Mutating a minibinder against an SRPBCC family protein from Actinomycetes

Target sequence: MSRPLRRDDAVEASVVVRAAPAAVRAVVADPLRFPEWSPECVRVTWLDAHRFRGWNRRGLGVWCTTARVVAREPDEFAFVVRLLGRDFTRWSYRTQPHPDGTLLTEEVRMCLDLPVPVRAFEVALMGVRDRRADLQRNLEQCLRRIRDVVEGSQASASTAASSGES

Starting binder, 66 residues: MEIEIEVSKEDLGDGSTIYILRLYARPPDSDRSILVAEFIVLAKDDELSEERILRRFREAFEEVLA

A model of the two together, with the target as the first chain:
Amino acid sequence: MSRPLRRDDAVEASVVVRAAPAAVRAVVADPLRFPEWSPECVRVTWLDAHRFRGWNRRGLGVWCTTARVVAREPDEFAFVVRLLGRDFTRWSYRTQPHPDGTLLTEEVRMCLDLPVPVRAFEVALMGVRDRRADLQRNLEQCLRRIRDVVEGSQASASTAASSGES
Amino acid sequence: MEIEIEVSKEDLGDGSTIYILRLYARPPDSDRSILVAEFIVLAKDDELSEERILRRFREAFEEVLA
């Protein structure tokens, strides 16, 4: 069994997106769109101006979380996910200028040691015994999908502008 | 510490079943169980049964606590 995730452990990945930082930031800072790129998130609804509810699925498991937005900076959107009545993970999207566009970094950081009941859920229903490696793969997939979404929007906008009527 | 898993189910009418698993813990110095976790399982057709879900969790707990 791989070493379980501990409080303050973090997993992160990055991708270069061919768009301006503000364009990338606008996409990733909209939790209602998370299902477009997350392999786990199915639906998001806002509870109020700062909190949202997420419904998630992976394998045979379904779970519901709430999250609180903790950063709304031009270069960072971050939120803390609660699970089982506790702060569970901190997720962030960071943007930095890059010669080819924007360097987008996604990070998940543990707020506590991964609880035994959650580890059992991961094994029993998700088929995941190494959640650290699993999260790494998930982040990389999310980032590729976000890049596709942003770059697809840029191509569509460019096509419309070229046609001369907008 | 004694661990008890309670399972309830609801058929959704489209061949899917929702199982709700409630995990209770009873500390050795207490006669009361407290709810420590609640899990939702979505299964299609005959993918899972209550017995198979309980077995998966029992085995998973043995594995993660080893």

The site had two main parts. Along a target strand and loop, binder Ile40 and Leu42 made backbone hydrogen bonds with target Val62 and Leu60. Nearby, the binder's third strand and its helix covered a largely nonpolar helical stretch of the target, Val116 to Leu125. Binder Glu63 added a salt bridge with target Arg129.

All structures and binding changes here were computed, and none was measured in the lab. Each round mutated the best design so far, called the parent.

Round 1 was I40T + L42M: no predicted change in binding. Both binder positions lost their backbone hydrogen bonds. Thr40 only grazed target Val62, and Met42 brushed target Arg57, Leu60 and Val62. The contacts did not explain why this cost so little. The parent was kept.

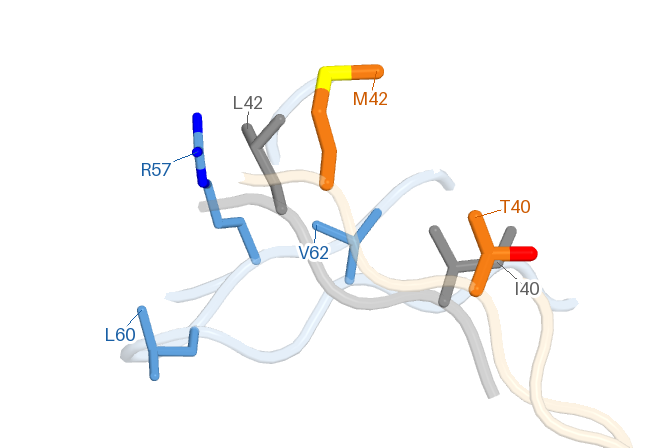
I40T + L42M near target Arg57, Leu60 and Val62, with old side chains gray, new ones orange and target residues blue. These views use one predicted model apiece and draw its polar contacts as dashes; some don't hold up in repeat predictions, and the text doesn't count them.

In round 2, engineered into the parent, A60V + V64D greatly loosened predicted binding, and the binder could not be placed with confidence. Binder Ala60 had nestled against target Ala120, Val123 and Ala124, and binder Val64 against target Arg119. A branched valine may have crowded the first spot, or aspartate may have been a poor substitute for nonpolar contact at the second. Both were dropped.

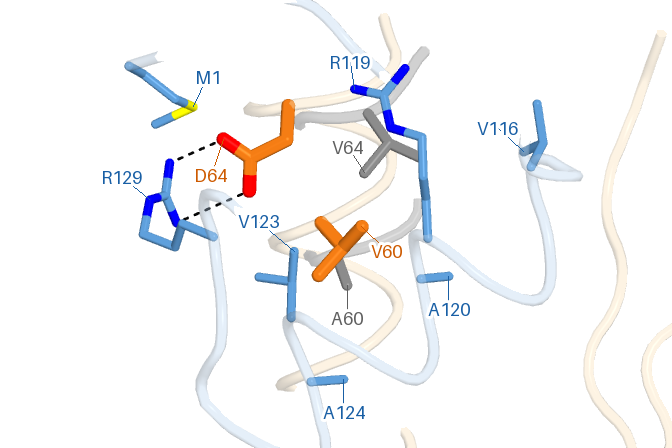
A60V + V64D with target Val116, Arg119, Ala120, Val123 and Ala124.

With F39M + R56V in round 3, the target was predicted to find the binder a far looser partner. No reliable pose emerged. In the parent, which stayed, Phe39 lay against target Pro117 and Phe121, and Arg56 hydrogen-bonded to the backbone of target Ala124. The pair removed both a flat aromatic surface and a side-chain hydrogen bond donor, and either loss could have mattered.

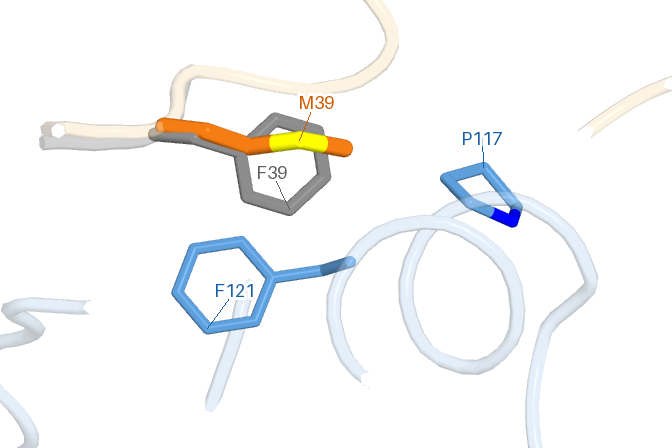
F39M beside target Pro117 and Phe121.

Bottom line on round 4, S8T + F61L: improved predicted binding. Binder position 8 had no steady target contact before or after. Binder Phe61 had touched target Val116, Pro117 and Ala120, whereas the smaller leucine kept only Ala120. Binder Phe57 also lost target Ala124 and Leu125. Leucine may have let the helix settle more comfortably, but the reduced contact did not itself explain the gain. This became the parent.

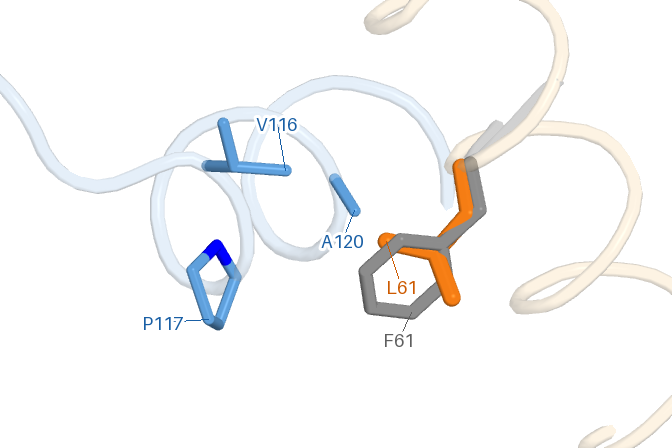
F61L with target Val116, Pro117 and Ala120.

Round 5 was K44D + F57Y: a better binder by prediction. Tyr57 kept the ring's contacts with target Ala120 and Phe121 and added a hydrogen bond to the backbone of target Pro117, as tyrosine's hydroxyl allows. In the binder loop, Lys44 had made no steady contact, while Asp44 came lightly against target Arg57 and Leu60. The new bond and a more suitable charge near the arginine were both plausible contributors. Both mutations were carried forward.

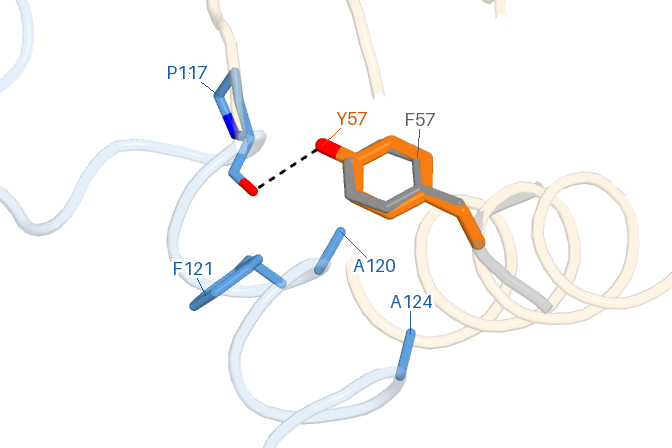
F57Y with target Pro117, Ala120, Phe121 and Ala124.

Introduced in round 6, D44N + R56V preserved predicted binding and left the parent in place. Asn44 still brushed target Leu60 but no longer target Arg57. Val56 traded the hydrogen bond to target Ala124 for nonpolar contact with it. Neither that bond nor the charge at binder position 44 seemed essential here, which shifted suspicion for round 3 toward F39M, although the parent had since changed.

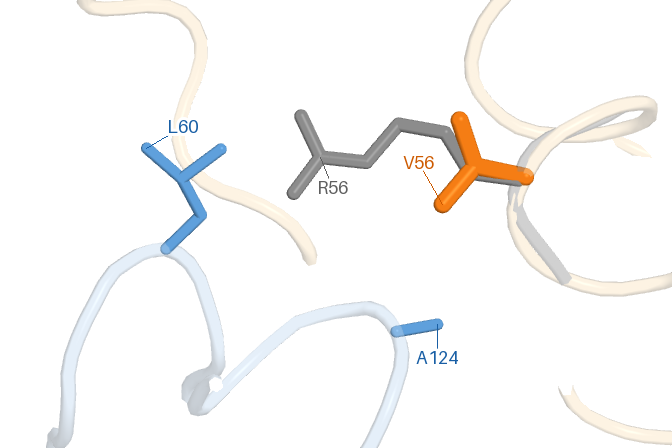
R56V near target Leu60 and Ala124.

Given R56W + L65F in round 7, the target was expected to find the binder a much looser partner. Trp56 gave up the hydrogen bond to target Ala124 and lay against target Leu60 instead. Phe65 touched target Val116, as leucine had. Since the bond had looked dispensable, added bulk at one or both helix positions was the likelier problem. Neither was kept.

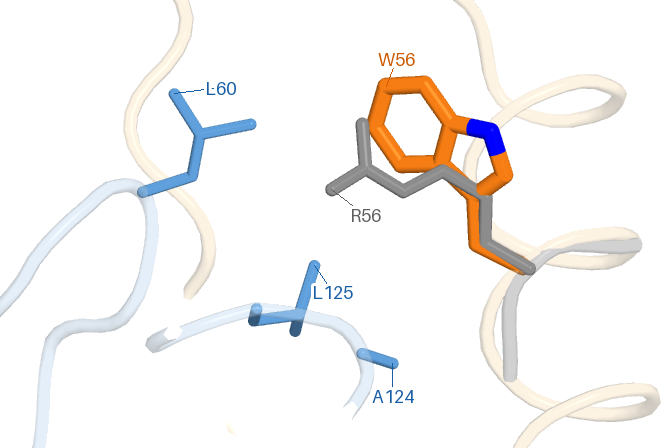
R56W with target Leu60, Ala124 and Leu125.

Bottom line on round 8, I3Y + L48W: stronger predicted binding, and a new parent. Position 3, in the binder's first strand, made no steady target contact as either residue. Trp48, in the binder loop, rested against target Leu60 as leucine had. Its broad ring may have covered that nonpolar side chain better, though the two mutations were not tested apart.

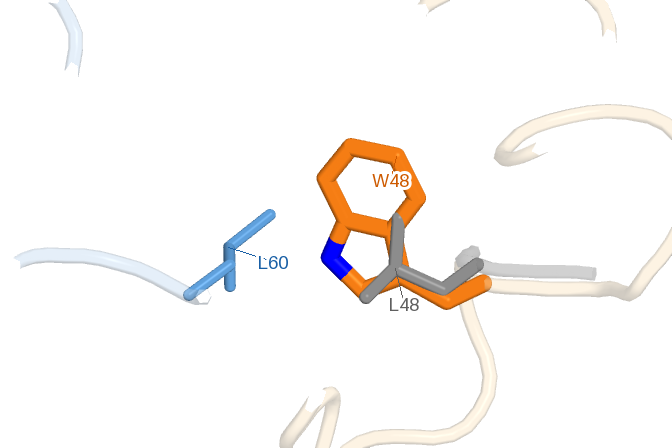
L48W beside target Leu60.

Round 9 was F39Y + Y57W: a far worse binder in the model, with no trustworthy pose. The parent's Phe39 lay against target Pro117, Val118 and Phe121, where an added hydroxyl might have been buried without a partner. Tryptophan at binder position 57 was bulkier and lacked the hydroxyl suited to bonding with target Pro117. Either could have disrupted this shared patch, and both were discarded.

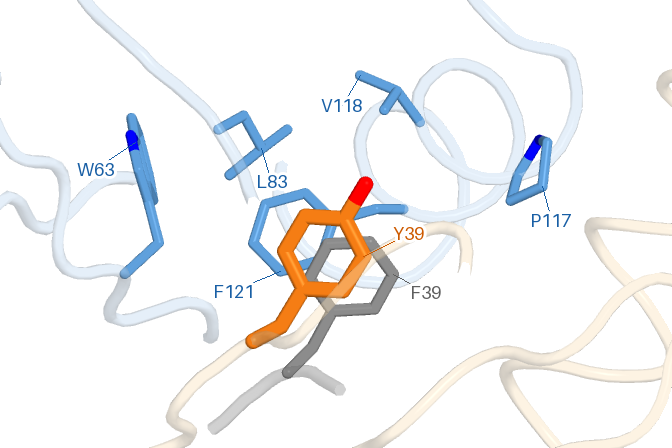
F39Y with target Trp63, Leu83, Pro117, Val118 and Phe121.

Built into the parent in round 10, A37Q + R56Y loosened predicted binding. Binder Ala37 had touched target Leu84 and Pro117. Gln37 instead hydrogen-bonded to the backbone of target Cys64 and Leu84 and touched target Leu83. Binder Val23's predecessor at that position, Leu23, reached target Leu84, as did binder Val36, and binder Tyr3 reached target Pro117. However, binder Phe39 lost target Pro117 and Val118, and Tyr56 merely skimmed target Ala124. The new contacts apparently could not repay these losses, and the parent stayed.

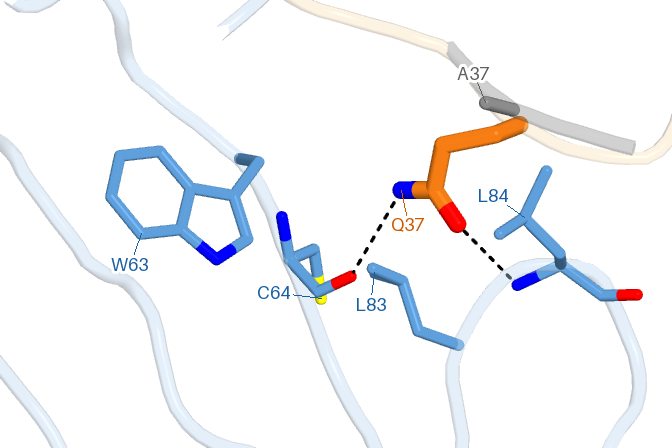
A37Q with target Trp63, Cys64, Leu83 and Leu84, the old binder laid onto the new pose.

With A37F + E38W + L42E in round 11, the target was predicted to find a far looser partner. Phe37 reached target Leu83, Leu84 and Val118, while position 38 exchanged a faint contact with target Leu84 for one with target Trp55. Glu42 kept its backbone bond to target Leu60 and formed a salt bridge with target Arg57. Yet binder Phe39 again lost target Pro117, suggesting that larger residues at position 37 displaced it. The set was dropped.

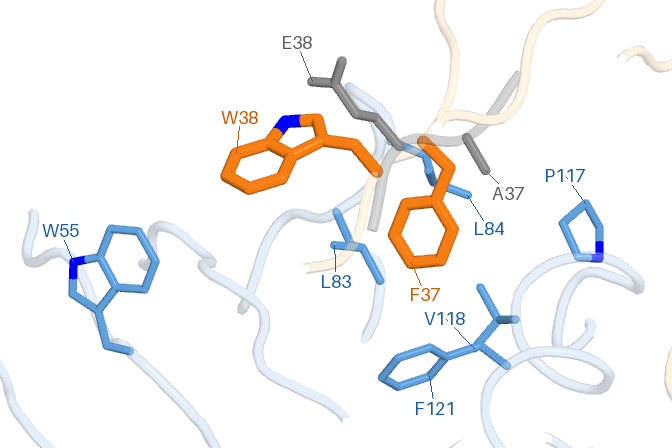
A37F + E38W with target Trp55, Leu83, Leu84, Pro117, Val118 and Phe121.

Bottom line on round 12, I40L + W48F: poorer predicted binding. Leu40 kept the backbone bond and side-chain contact with target Val62 but lost target Trp55. Phe48 still met target Leu60, with a smaller ring. Thinner coverage of this part of the target may have been the cost, but it could not be assigned to one mutation. The parent was retained.

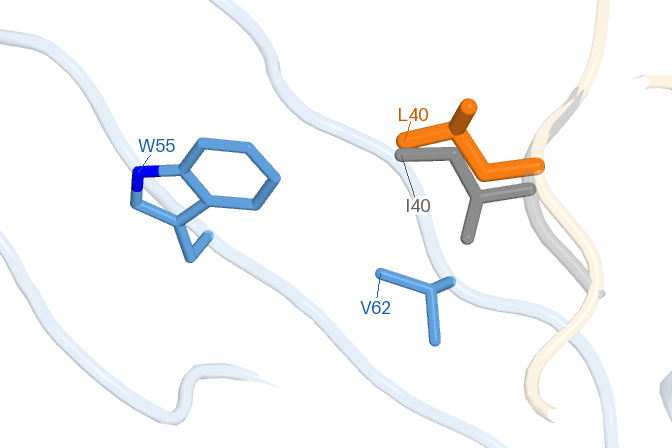
I40L beside target Trp55 and Val62.

Round 13 was E38D + F39Y + E63K: a much worse binder by prediction, which the model could not seat reliably. Binder Glu38 had only grazed target Leu84. Tyr39 again brought a hydroxyl to the nonpolar patch of target Pro117, Val118 and Phe121, and Lys63 put a positive charge where glutamate had paired with target Arg129. Those two were the likelier causes. None was kept.

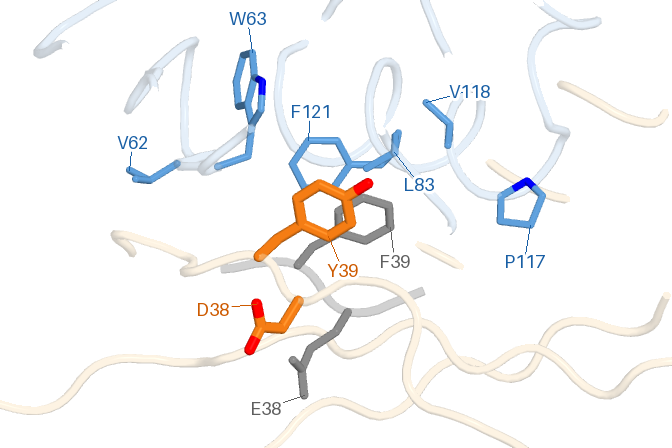
F39Y + E38D with target Val62, Trp63, Leu83, Pro117, Val118 and Phe121.

Added to the parent in round 14, E38Q + V41A left predicted binding about the same. Gln38 brushed target Leu84 as glutamate had, and Ala41 still reached target Leu125. These positions on the binder's third strand seemed to need neither the charge nor the branching. The parent did not change.

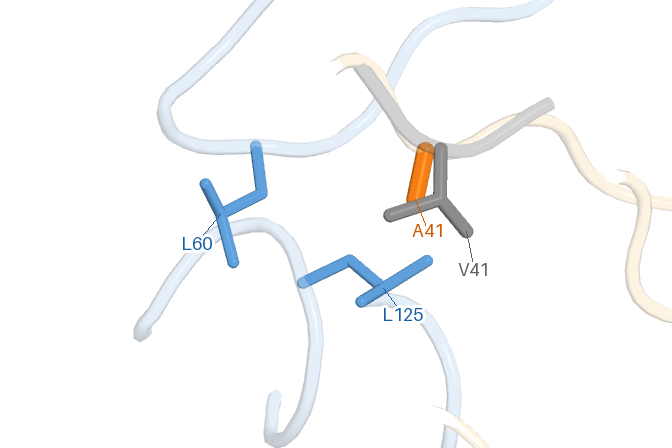
V41A near target Leu60 and Leu125.

When L23V + I40L + A43P went in for round 15, the target was predicted to find a tighter partner. Val23 kept the contact with target Pro117, and Pro43, like alanine, only skimmed target Leu60. This time Leu40 held target Trp55 as well as Val62. Binder Tyr3 gained target Val116 and Pro117, and binder Asp44 settled against target Leu60. The smaller valine may have made room for Tyr3, and proline may have steadied the loop. Leu40 evidently could be accommodated, so round 12 might have reflected W48F. All three entered the parent.

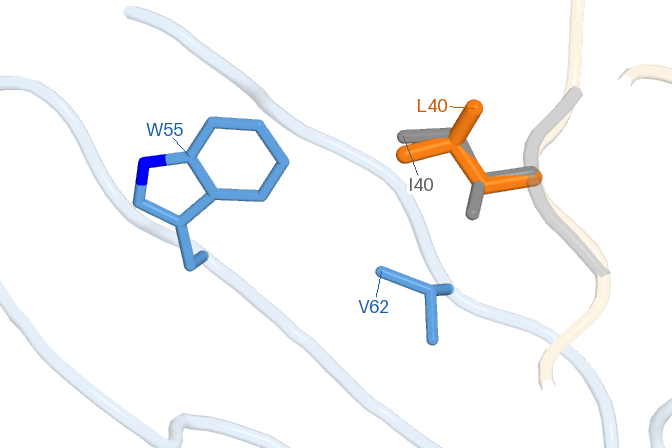
I40L with target Trp55 and Val62.

Bottom line on round 16, L40E + A60L: far poorer predicted binding, with no dependable pose. Glu40 put a charge where leucine had covered target Trp55 and Val62. Binder position 60 again grew where alanine had fitted against target Ala120, Val123 and Ala124. Crowding would be consistent with round 2, but neither round isolated it. Both mutations were set aside.

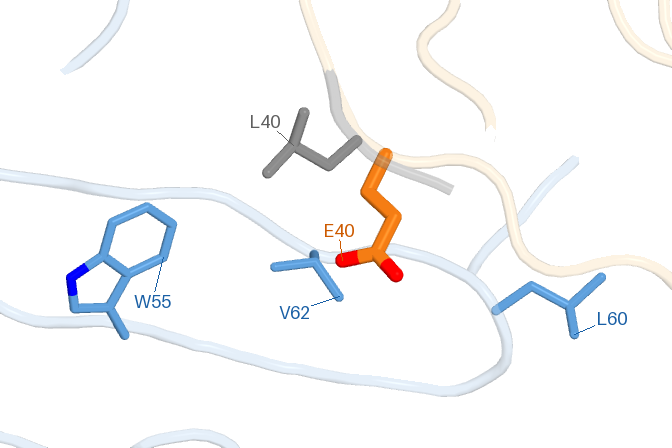
L40E with target Trp55, Leu60 and Val62, the variant laid onto the earlier design's pose.

Round 17 was K9R + D46P: no appreciable change in predicted binding. Neither binder position, one in the first strand and one in the loop, touched the target steadily before or after, which probably explained the tolerance. The parent was kept.

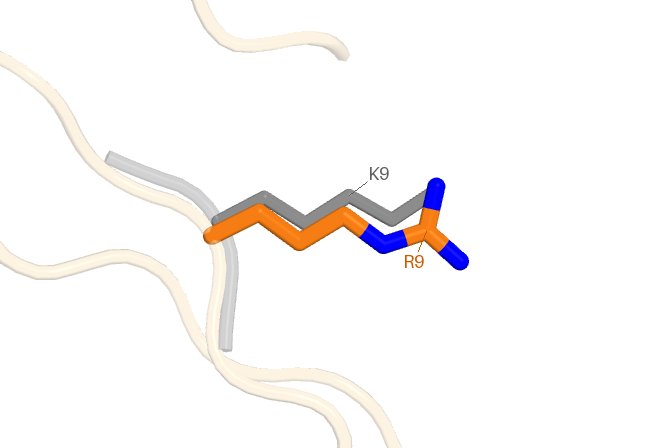
K9R, with no target residue close enough to be drawn.

Engineered into the parent in round 18, F39I + L42I weakened predicted binding. Ile42 kept leucine's contacts with target Leu60 and Val62. Ile39 held target Phe121 and reached Leu125 but lost Pro117 and Val118. Binder Val36 picked up target Pro117, while binder Val23, Ala37 and Tyr57 lost target Pro117, Leu84 and Ala124, respectively. Nonpolar character alone seemed insufficient to replace the phenyl ring. The pair was dropped.

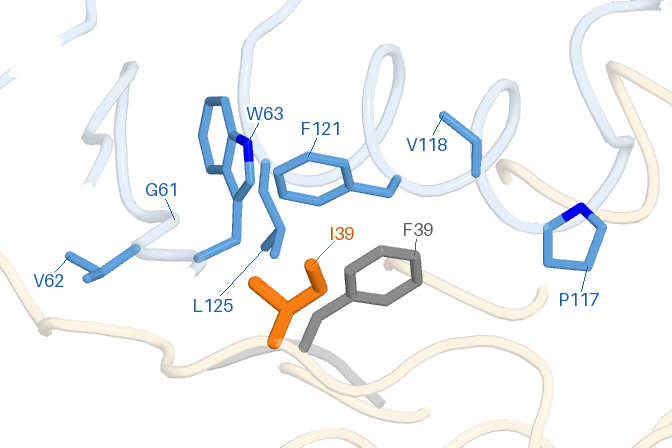
F39I with target Gly61, Val62, Trp63, Pro117, Val118, Phe121 and Leu125.

With Y3S + V36P + V64I in round 19, the target was expected to find a much looser partner. Ser3 lost tyrosine's contacts with target Val116 and Pro117. Pro36 lost valine's light touch on target Leu84 and Pro117 and, lacking a backbone NH, may have disturbed the binder's strand. Ile64 added target Ala120 to its Arg119 contact, but binder Phe39 lost target Pro117 and binder Glu63 lost its packing against target Arg129. The parent stayed.

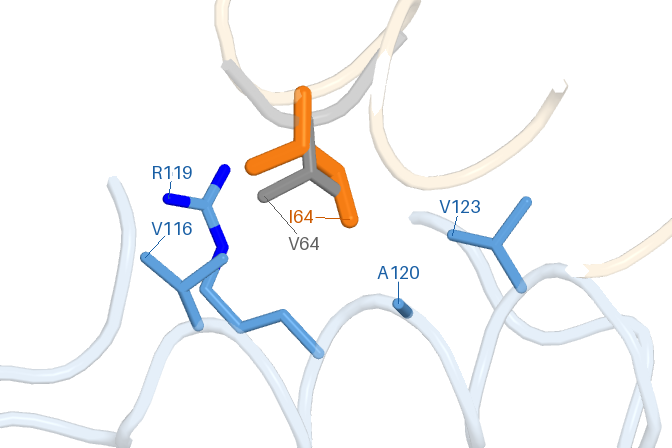
V64I with target Val116, Arg119, Ala120 and Val123.

The best design overall came from round 15 and carried I3Y + S8T + L23V + I40L + A43P + K44D + L48W + F57Y + F61L. It was predicted to bind far better than the starting binder, with a confidently modelled interface.

Final sequence: MEYEIEVTKEDLGDGSTIYILRVYARPPDSDRSILVAEFLVLPDDDEWSEERILRRYREALEEVLA

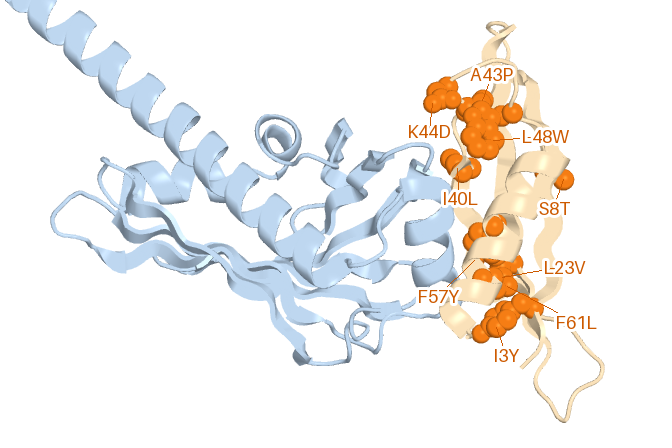
The whole final complex, target pale blue and binder pale orange, with side chains that differ from the start as orange spheres.

Because mutations always came in groups, the preferences at single positions remained inferences. The predictions favored close nonpolar coverage of the target's helical stretch, centered on binder Phe39 against target Pro117, Val118 and Phe121. Every variant that replaced it fared worse, as did those that pulled it off Pro117. Around it, they favored binder Tyr57 bonding to the backbone of target Pro117, Tyr3 and Val23 covering that proline, and a small Ala37 by target Leu84. On the binder helix, the favored residues were Ala60 and Leu61 against target Ala120, Val64 against target Arg119, Leu65 against target Val116, and an acidic Glu63 opposite target Arg129.

Along the target strand and loop, the favored design had nonpolar Leu40 and Leu42 over target Val62, with backbone hydrogen bonds to target Val62 and Leu60, and a broad Trp48 against Leu60. Binder positions 9, 41, 44 and 46 accepted the changes tried, and position 56 accepted valine in one setting.

The predictions argued against larger residues at binder positions 37 and 60, aromatics at 56, a negative charge at 40 or 64, a positive charge at 63, and proline at 36. They also argued against pursuing a new hydrogen bond or salt bridge at the expense of the nonpolar fit around target Pro117.